Sequence changes in a nanobody against a stress responsive barrel protein

The target was the Stress responsive A/B Barrel Domain-containing protein from Oscillatoriales.

Target sequence: MPKIPLTSLGGLLIVAAFKLGQMNPTVAIASNPEPPSPSEPPVHHIVLIKLQPDVTPEEIEQTIEDNRRLISAIPGVLEVSLGPKARDDREVHLKDYDLGLYVKLSNNADLDIYGPHPNHQEFLARNRSKIANIRVIDFYGE

Starting nanobody, numbered sequentially like the target: QVQLQESGGGLVQAGGSLRLSCAASGSTDSIDSMGWYRQAPGKQREFVAISSRGGTIYAGSVKGRFTISRDNAKNTVYLQMNSLEPEDTAVYYCNVEAQGRFYWGQGTQVTVSA

Predicted starting complex, target first:
Amino acid sequence: MPKIPLTSLGGLLIVAAFKLGQMNPTVAIASNPEPPSPSEPPVHHIVLIKLQPDVTPEEIEQTIEDNRRLISAIPGVLEVSLGPKARDDREVHLKDYDLGLYVKLSNNADLDIYGPHPNHQEFLARNRSKIANIRVIDFYGE
Amino acid sequence: QVQLQESGGGLVQAGGSLRLSCAASGSTDSIDSMGWYRQAPGKQREFVAISSRGGTIYAGSVKGRFTISRDNAKNTVYLQMNSLEPEDTAVYYCNVEAQGRFYWGQGTQVTVSA
């Protein structure tokens, strides 16, 4: 079954979350049409992790090491990073989290490989007693 | 909210077997994984076994002796523990992941005598 382009695509032209309010333009005419892109764009997987109150700095270091060892080896993972908040001093900053996890995946289908992958499950098994909750954002990008 | 009810712990001689059960109730429509952890006195809680859509993972110290299984219709996870050793003595905790939240049972004591 093909992926759902509607949450992501755009195919069109132009584009998915059109700026609405506006014309739609579908201005379907194009001057020089480009060939359609053959593949989905990468997916950026972001997790905000709130830790249990009694988690120590040493336990955080172990979690970061587990992430580097286990998550980076999962097929389709292009980048991975895990670390503490860099800033929270502006009104628009989210404040109620302790660690940010970033994973770049080669396409949307790789989320279905990532989640159940044994390395991801081992990371969770080793670390979930430290976690109070998570919130997740998944979005396309290049 | 998910509530967990564990059962099946007890005292057993080395080499024996026990079967633990954990039934989940409440908002159970999106359970992603169910599994078991244990904590011996003076030690950190450690992973034992997890069952998820991606399959089953065991801690190295129990692989080949313990078997996790699930009854999804009852939202219940089991741990069959065979060839028990005194080092398996611990409080065993059920854990459920649902929609990004982790839920823990109150624990059931397993004691393996030499």
């Amino acid at each position: 079954m093909p992926k759902i382009p509607l949450t992501s695509l755009g195919g069109l032209l132009i584009v998915a979350a059109f700026k609405l309010g506006q014309m739609n333009p579908t201005v379907a005419i194009a001057s020089n049409p480009e060939p359609p892109s053959p593949s989905e764009p990468p997916v950026h997987h972001i997790v905000l992790i709130k830790l249990q109150p009694d988690v120590t700095p040493e336990e955080i270091e172990q979690t970061i090491e587990d992430n580097r060892r286990l998550i980076s080896a999962i097929p389709g993972v292009l980048e991975v990073s895990l670390g503490p908040k860099a800033r929270d001093d502006r009104e628009v900053h989210l404040k109620d989290y302790d660690l940010g996890l970033y994973v770049k995946l080669s396409n949307n289908a790789d989320l279905d490989i990532y989640g159940p992958h044994p390395n991801h499950q081992e990371f969770l098994a080793r670390n979930r007693s430290k976690i109070a909750n998570i919130r997740v954002i998944d979005f396309y990008g290049e | 909210q998910v509530q967990l009810q564990e059962s099946g712990g007890g005292l057993v001689q080395a080499g024996g077997s026990l079967r633990l059960s954990c039934a989940a109730s409440g908002s159970t429509d999106s359970i992603d994984s169910m599994g078991w952890y244990r904590q011996a006195p003076g030690k950190q809680r450690e992973f034992v076994a997890i069952s998820s859509r991606g399959g089953t993972i065991y801690a190295g110290s129990v692989k080949g002796r313990f078997t996790i299984s699930r009854d999804n219709a009852k939202n219940t996870v089991y741990l069959q523990m065979n060839s028990l050793e005194p080092e398996d003595t611990a409080v065993y905790y059920c854990n459920v992941e649902a929609q990004g939240r982790f839920y823990w049972g109150q624990g059931t004591q397993v004691t393996v005598s030499a």

The structures were computed rather than measured, so every effect on binding is a prediction.

Mutant 1. We begin with two changes to the nanobody, Ser52Tyr in CDR2 and Phe102Ser in CDR3. Ser52 had grazed the target's Gln121, while Phe102 had rested against its Arg128 and Ile131. The mutant was a poorer predicted binder than the starting design, with no reliable placement on the target. Serine cannot cover the surface that a phenyl ring does, though the bulky tyrosine may also have interfered.

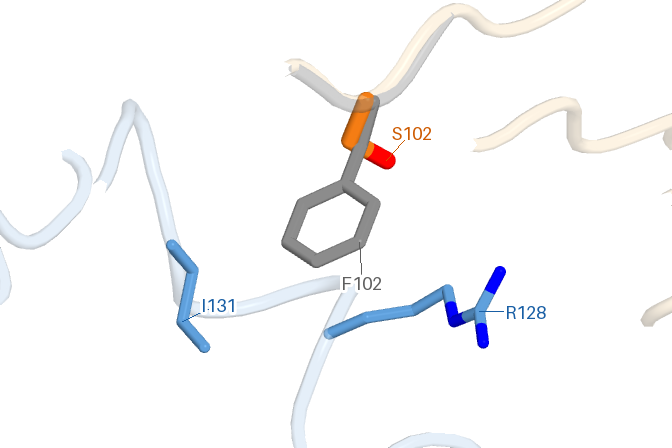
Phe102Ser overlaid on the earlier pose beside target Arg128 and Ile131, with the old side chain gray, the new one orange and target residues blue. The close-ups each come from a single predicted structure, whose polar contacts are dashed; the text counts only contacts that most of the models share.

Mutant 2. Next came Ser33Tyr in CDR1 and Gly100Phe in CDR3. Ser33 had hydrogen-bonded to target Arg128, and Gly100 had brushed target Asn133 and Ile134. The pair was predicted to weaken binding. Its position was uncertain, but either ring might have crowded a spot suited to a small residue.

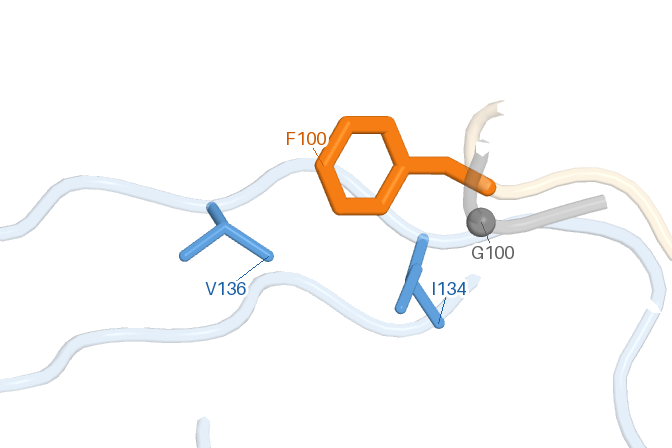
Gly100Phe overlaid on the earlier pose near target Ile134 and Val136.

Mutant 3. Ser33Pro removed the hydroxyl bonded to target Arg128, and Gly54Asn replaced a CDR2 residue that just reached target Pro116. This was expected to be a weaker binder, and no dependable complex emerged. Proline restricts the backbone and glycine frees it, so either change could have reshaped a loop.

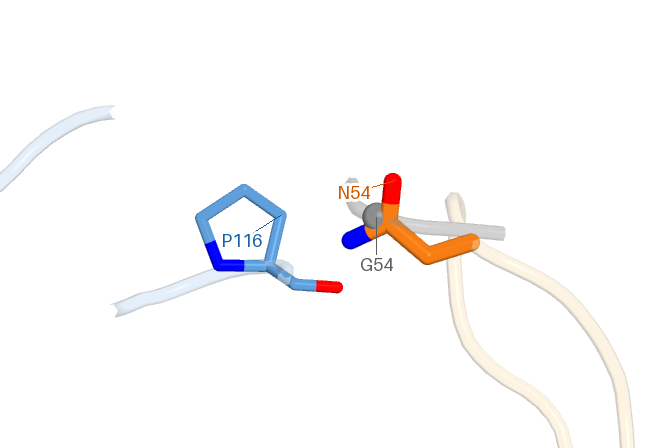
Gly54Asn near target Pro116.

Mutant 4. Gly54Tyr and Ile57Tyr both fell in CDR2, where the glycine had skimmed target Pro116 and the isoleucine had leaned on target Gln121. They were predicted to strengthen binding greatly, and the mutant became the running best. Tyr54 lay against the target's Gly115 and Pro116, while Tyr57 kept the Gln121 contact. The nanobody's Phe102 also gained a backbone-to-backbone hydrogen bond with Ala132 in a target strand. Flat rings pack well on proline and exposed backbone, which may explain the gain, though the tyrosines cannot be credited separately.

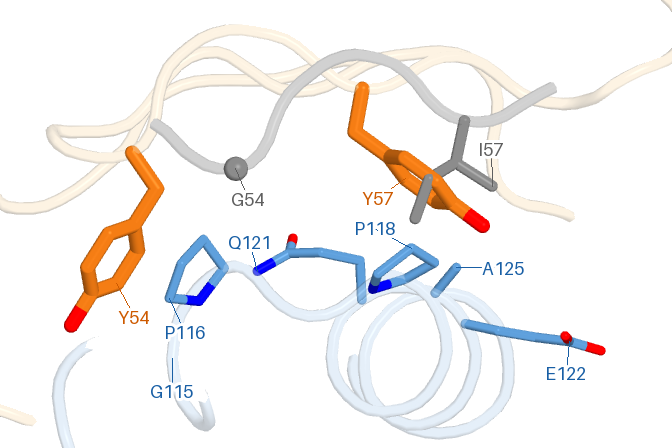
Gly54Tyr and Ile57Tyr with target residues including Gly115, Pro116 and Gln121.

Mutant 5. Staying in CDR2, we have Arg53Val and Tyr57Glu. Arg53 had made no lasting target contact, whereas Tyr57 had packed against target Gln121. The result was a far poorer predicted binder than the running best, with no settled orientation. Trading a broad ring for a carboxylate plausibly cost packing, although Arg53 might have mattered indirectly.

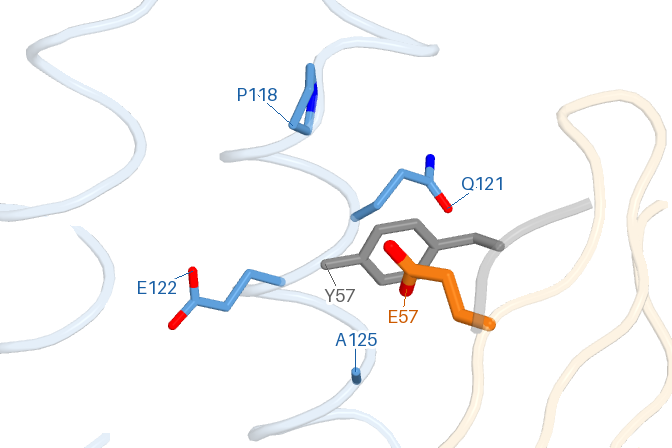
Tyr57Glu near target Pro118, Gln121, Glu122 and Ala125.

Mutant 6. Tyr54Arg and Phe102Glu exchanged rings for charges. Tyr54 had covered target Gly115 and Pro116. Phe102 had touched target Arg128, Ile131, Asn133 and Ile134, besides its backbone bond to Ala132. The changes were predicted to destabilize the complex severely, and the nanobody could not be placed with confidence. Even with the target's Arg128 nearby, glutamate was probably a poor substitute for nonpolar packing.

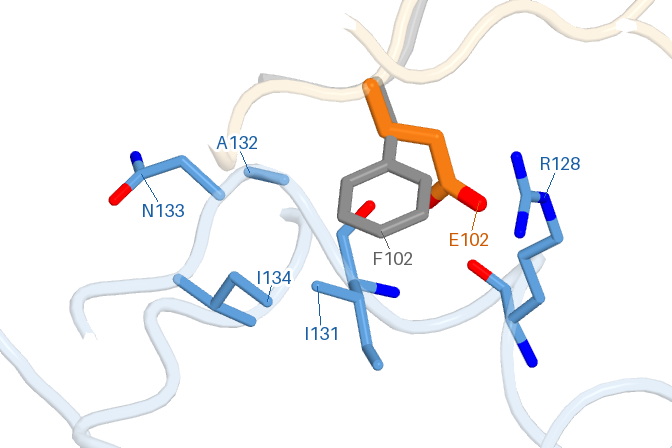
Phe102Glu overlaid on the earlier pose beside target Arg128 and Ile131 through Ile134.

Mutant 7. Tyr57Lys replaced the ring on target Gln121, and Phe102Trp enlarged the one between the target's helix and strand, at Arg128 and Ile134. A much weaker binder was expected. No trustworthy structure showed why, but lysine lacks a flat face and tryptophan may have been too large.

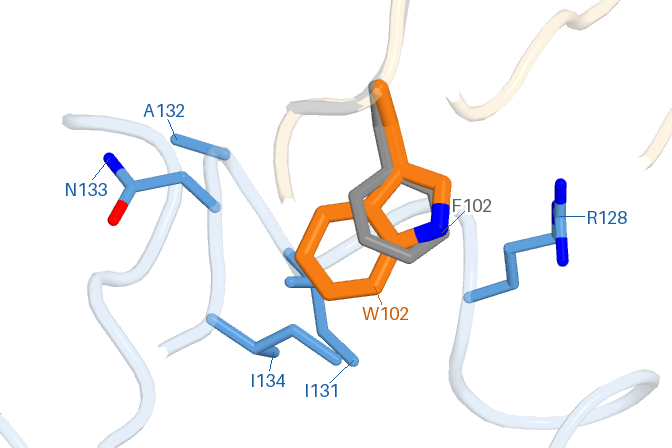
Phe102Trp overlaid on the earlier pose beside target Arg128 and Ile131 through Ile134.

Mutant 8. Here Tyr54Ser accompanied Arg101Asn in CDR3. The tyrosine had sat on target Gly115 and Pro116, and the arginine on target Asn133. Together the changes were predicted to weaken binding. Asn101 maintained its contact, but Ser54 scarcely reached Pro116, making the lost ring the likelier cause.

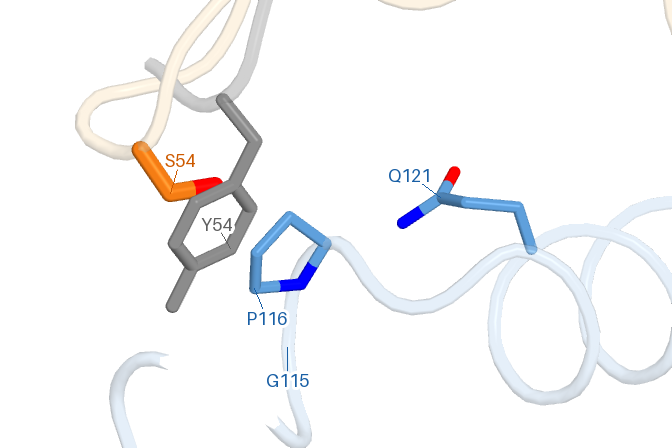
Tyr54Ser with target Gly115, Pro116 and Gln121.

Mutant 9. Ser30Gly in CDR1 and Ser52Asn in CDR2 replaced serines that had no steady target contact in the running best. This mutant was a better predicted binder, and both changes were carried forward. The nanobody shifted, Asn52 hydrogen-bonded to target Gln121, and the nanobody's Ile50 met target Arg128. Asparagine's amide plausibly supplied reach that serine lacked. Gly30 still made no lasting contact, but an indirect contribution remained possible.

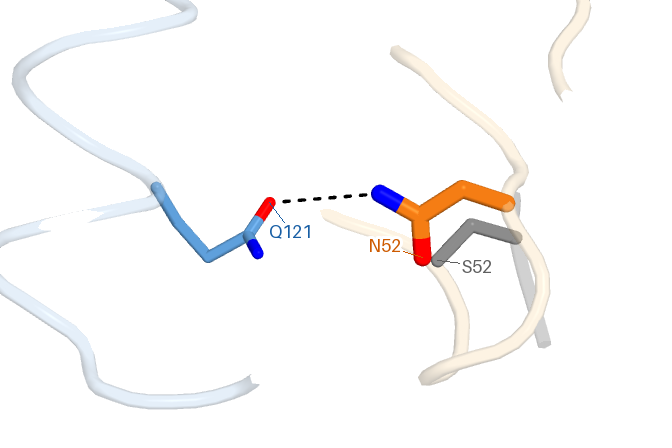
Ser52Asn beside target Gln121.

Mutant 10. Ile50Val shortened the CDR2 side chain now touching target Arg128, and Arg101Asn removed a positive charge that lay close to target Arg135. The pair was predicted to stabilize the complex and gave the new running best. The nanobody moved again: Val50 lost steady contact, Asn95 packed against Arg128, and Asn101 lightly touched target Ala132, Asn133 and Arg135. Relief of charge repulsion may have helped. Arg101Asn had also appeared in the poorer mutant 8, but alongside the loss of Tyr54 and before the shift in mutant 9.

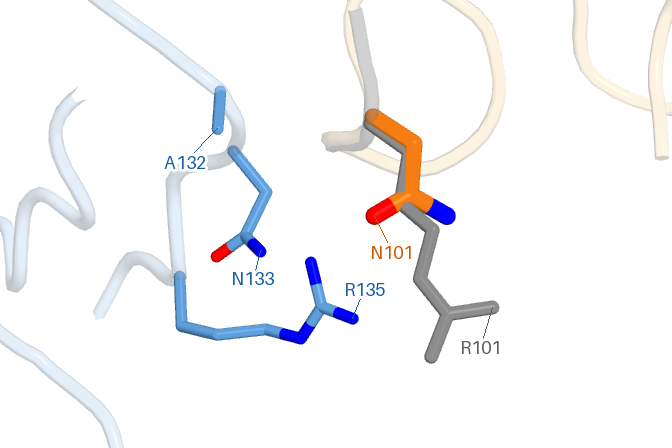
Arg101Asn with target Ala132, Asn133 and Arg135.

Mutant 11. Now consider Ser33Thr, at the hydrogen bond to target Arg128, with Tyr54Trp, at the contact with target Gly115 and Pro116. Predicted binding was essentially unchanged, so the running best stayed. Thr33 packed against Arg128 instead of bonding to it, while Trp54 kept both contacts and added target His120. Either both conservative changes were tolerated, or a gain offset a loss.

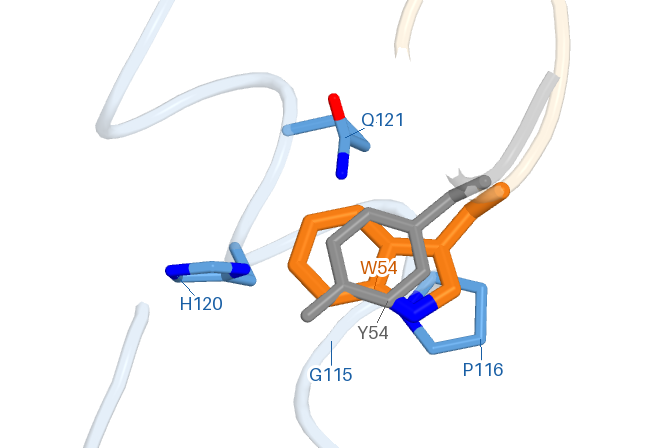
Tyr54Trp with target Gly115, Pro116, His120 and Gln121.

Mutant 12. Glu97Ile and Asn101Gly both lay in CDR3. Glu97 had formed a salt bridge with target Arg128, whereas Asn101 had only brushed the target strand. This was a much poorer predicted binder, without a credible docked arrangement. Leaving Arg128 without its countercharge seemed the likelier cause, though glycine might also have loosened the loop.

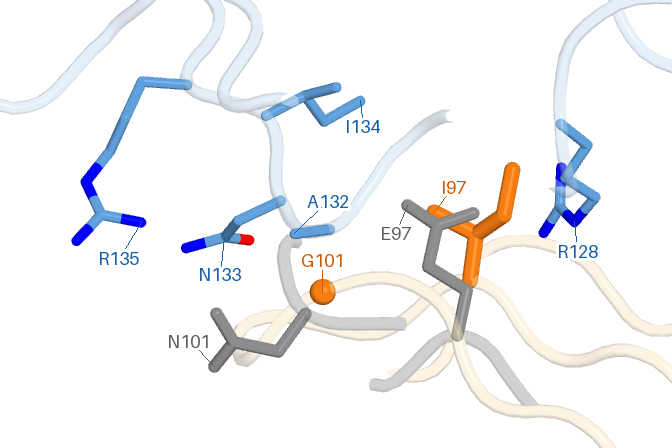
Glu97Ile and Asn101Gly with target Arg128 and Ala132 through Arg135.

Mutant 13. Gln99Trp altered a CDR3 residue whose backbone had bonded to target Arg135. Phe102His altered the ring that had touched target Arg128 and Ile131 through Ile134. Binding was predicted to weaken sharply, and the geometry remained unresolved. Histidine may have been too small and polar, or tryptophan may have disturbed the backbone's approach to the strand.

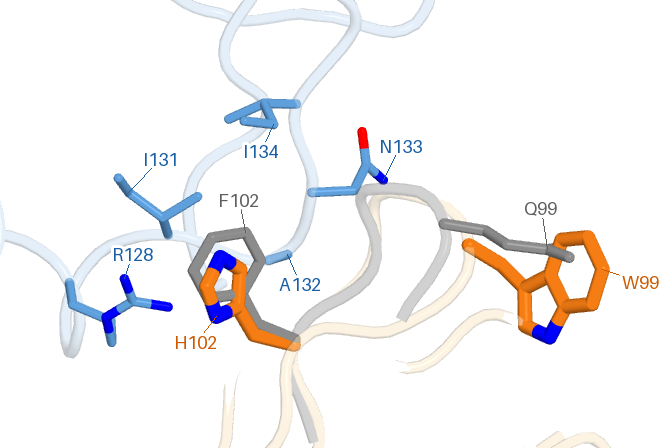
Gln99Trp and Phe102His overlaid on the earlier pose with target Arg128 and Ile131 through Ile134.

Mutant 14. Asn52Gln lengthened the amide bonded to target Gln121, while Phe102Gly removed the ring lying on target Arg128 and the neighboring strand. The mutant was expected to be a far weaker binder, and it found no convincing position. Glycine would leave that surface uncovered, and glutamine might overshoot its partner.

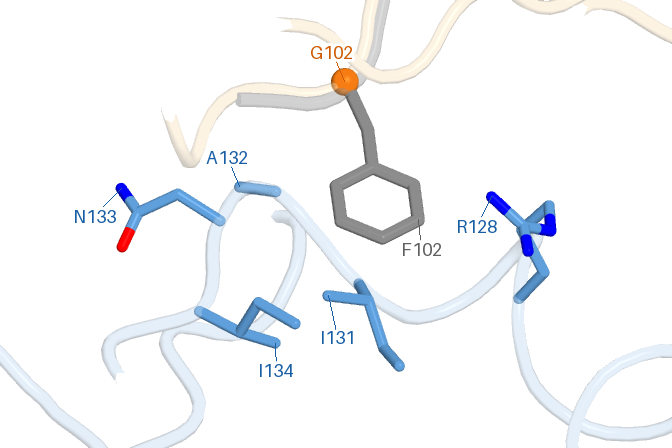
Phe102Gly overlaid on the earlier pose beside target Arg128 and Ile131 through Ile134.

Mutant 15. Tyr54Lys and Tyr57Ser replaced both CDR2 rings, the first on target Gly115 and Pro116, the second on target Gln121. They were predicted to destabilize the complex markedly. In a shifted pose, Lys54 formed a salt bridge with target Asp112, and Ser57 only grazed Pro116. The framework's Gln44 bonded to target Arg126, and its Tyr37 traded a hydrogen bond to target Ala125 for packing. Meanwhile the nanobody's Ser33 lost its bond to Arg128, and its Phe47 left Ala125. The new pairings apparently could not repay these losses.

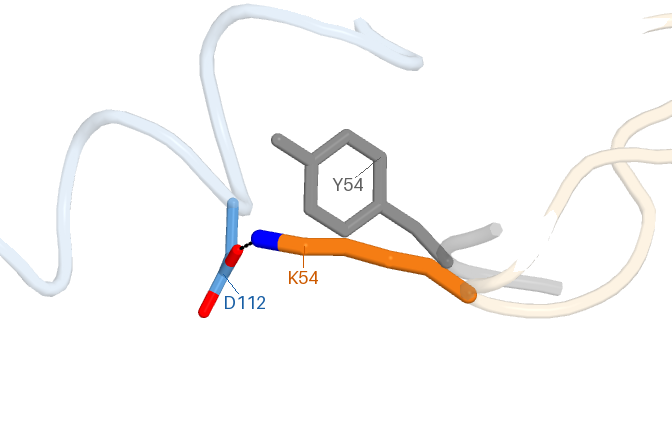
Tyr54Lys near target Asp112, with the old binder laid onto the new pose.

Mutant 16. Ser33Met removed the hydroxyl bonded to target Arg128, and Tyr57Leu replaced the ring on target Gln121. The outcome was a far poorer predicted binder. Both new side chains still packed against the same partners, so the contacts explained little. Since Thr33 had lost the same bond without a net penalty, methionine's size or leucine's lack of a ring may have mattered more.

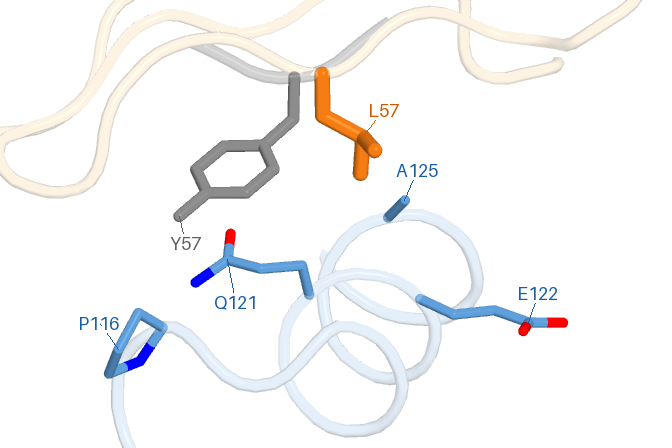
Tyr57Leu with target Pro116, Gln121, Glu122 and Ala125.

The best design overall was mutant 10, carrying Ser30Gly, Ile50Val, Ser52Asn, Gly54Tyr, Ile57Tyr and Arg101Asn. It was a far better predicted binder than the starting nanobody, with a confidently modeled interface.

Final sequence: QVQLQESGGGLVQAGGSLRLSCAASGSTDGIDSMGWYRQAPGKQREFVAVSNRYGTYYAGSVKGRFTISRDNAKNTVYLQMNSLEPEDTAVYYCNVEAQGNFYWGQGTQVTVSA

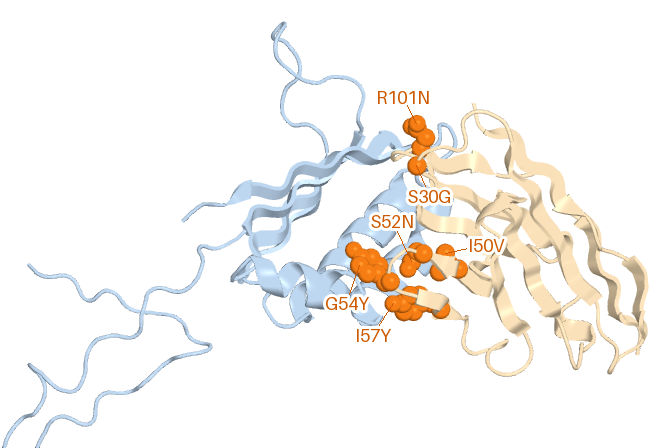
The final complex, with the target pale blue, the binder pale orange and side chains differing from the start as orange spheres.

So what did this target want? Because changes came in pairs, each preference is an inference. The predictions favored surrounding the target's helical Arg128 with an acid at nanobody position 97, a small hydroxyl residue at 33, and packing from Tyr37, Asn95 and Phe102. Every mutant that replaced Phe102 fared worse, even with another aromatic residue. The backbones of nanobody residues 99, 100 and 102 bonded to the target strand, with neutral asparagine favored at 101 near target Arg135.

In CDR2, the predictions favored tyrosine or tryptophan at 54 over target Gly115 and Pro116, with tyrosine at 57 and asparagine at 52 meeting target Gln121. The framework's Tyr37 and Phe47 held target Ala125, and its Trp104 touched target Ser129, though these three were never varied. The predictions argued against charged or small replacements for the rings at 54, 57 and 102, against bulk at 33, and against giving up the salt bridge to the target's Arg128.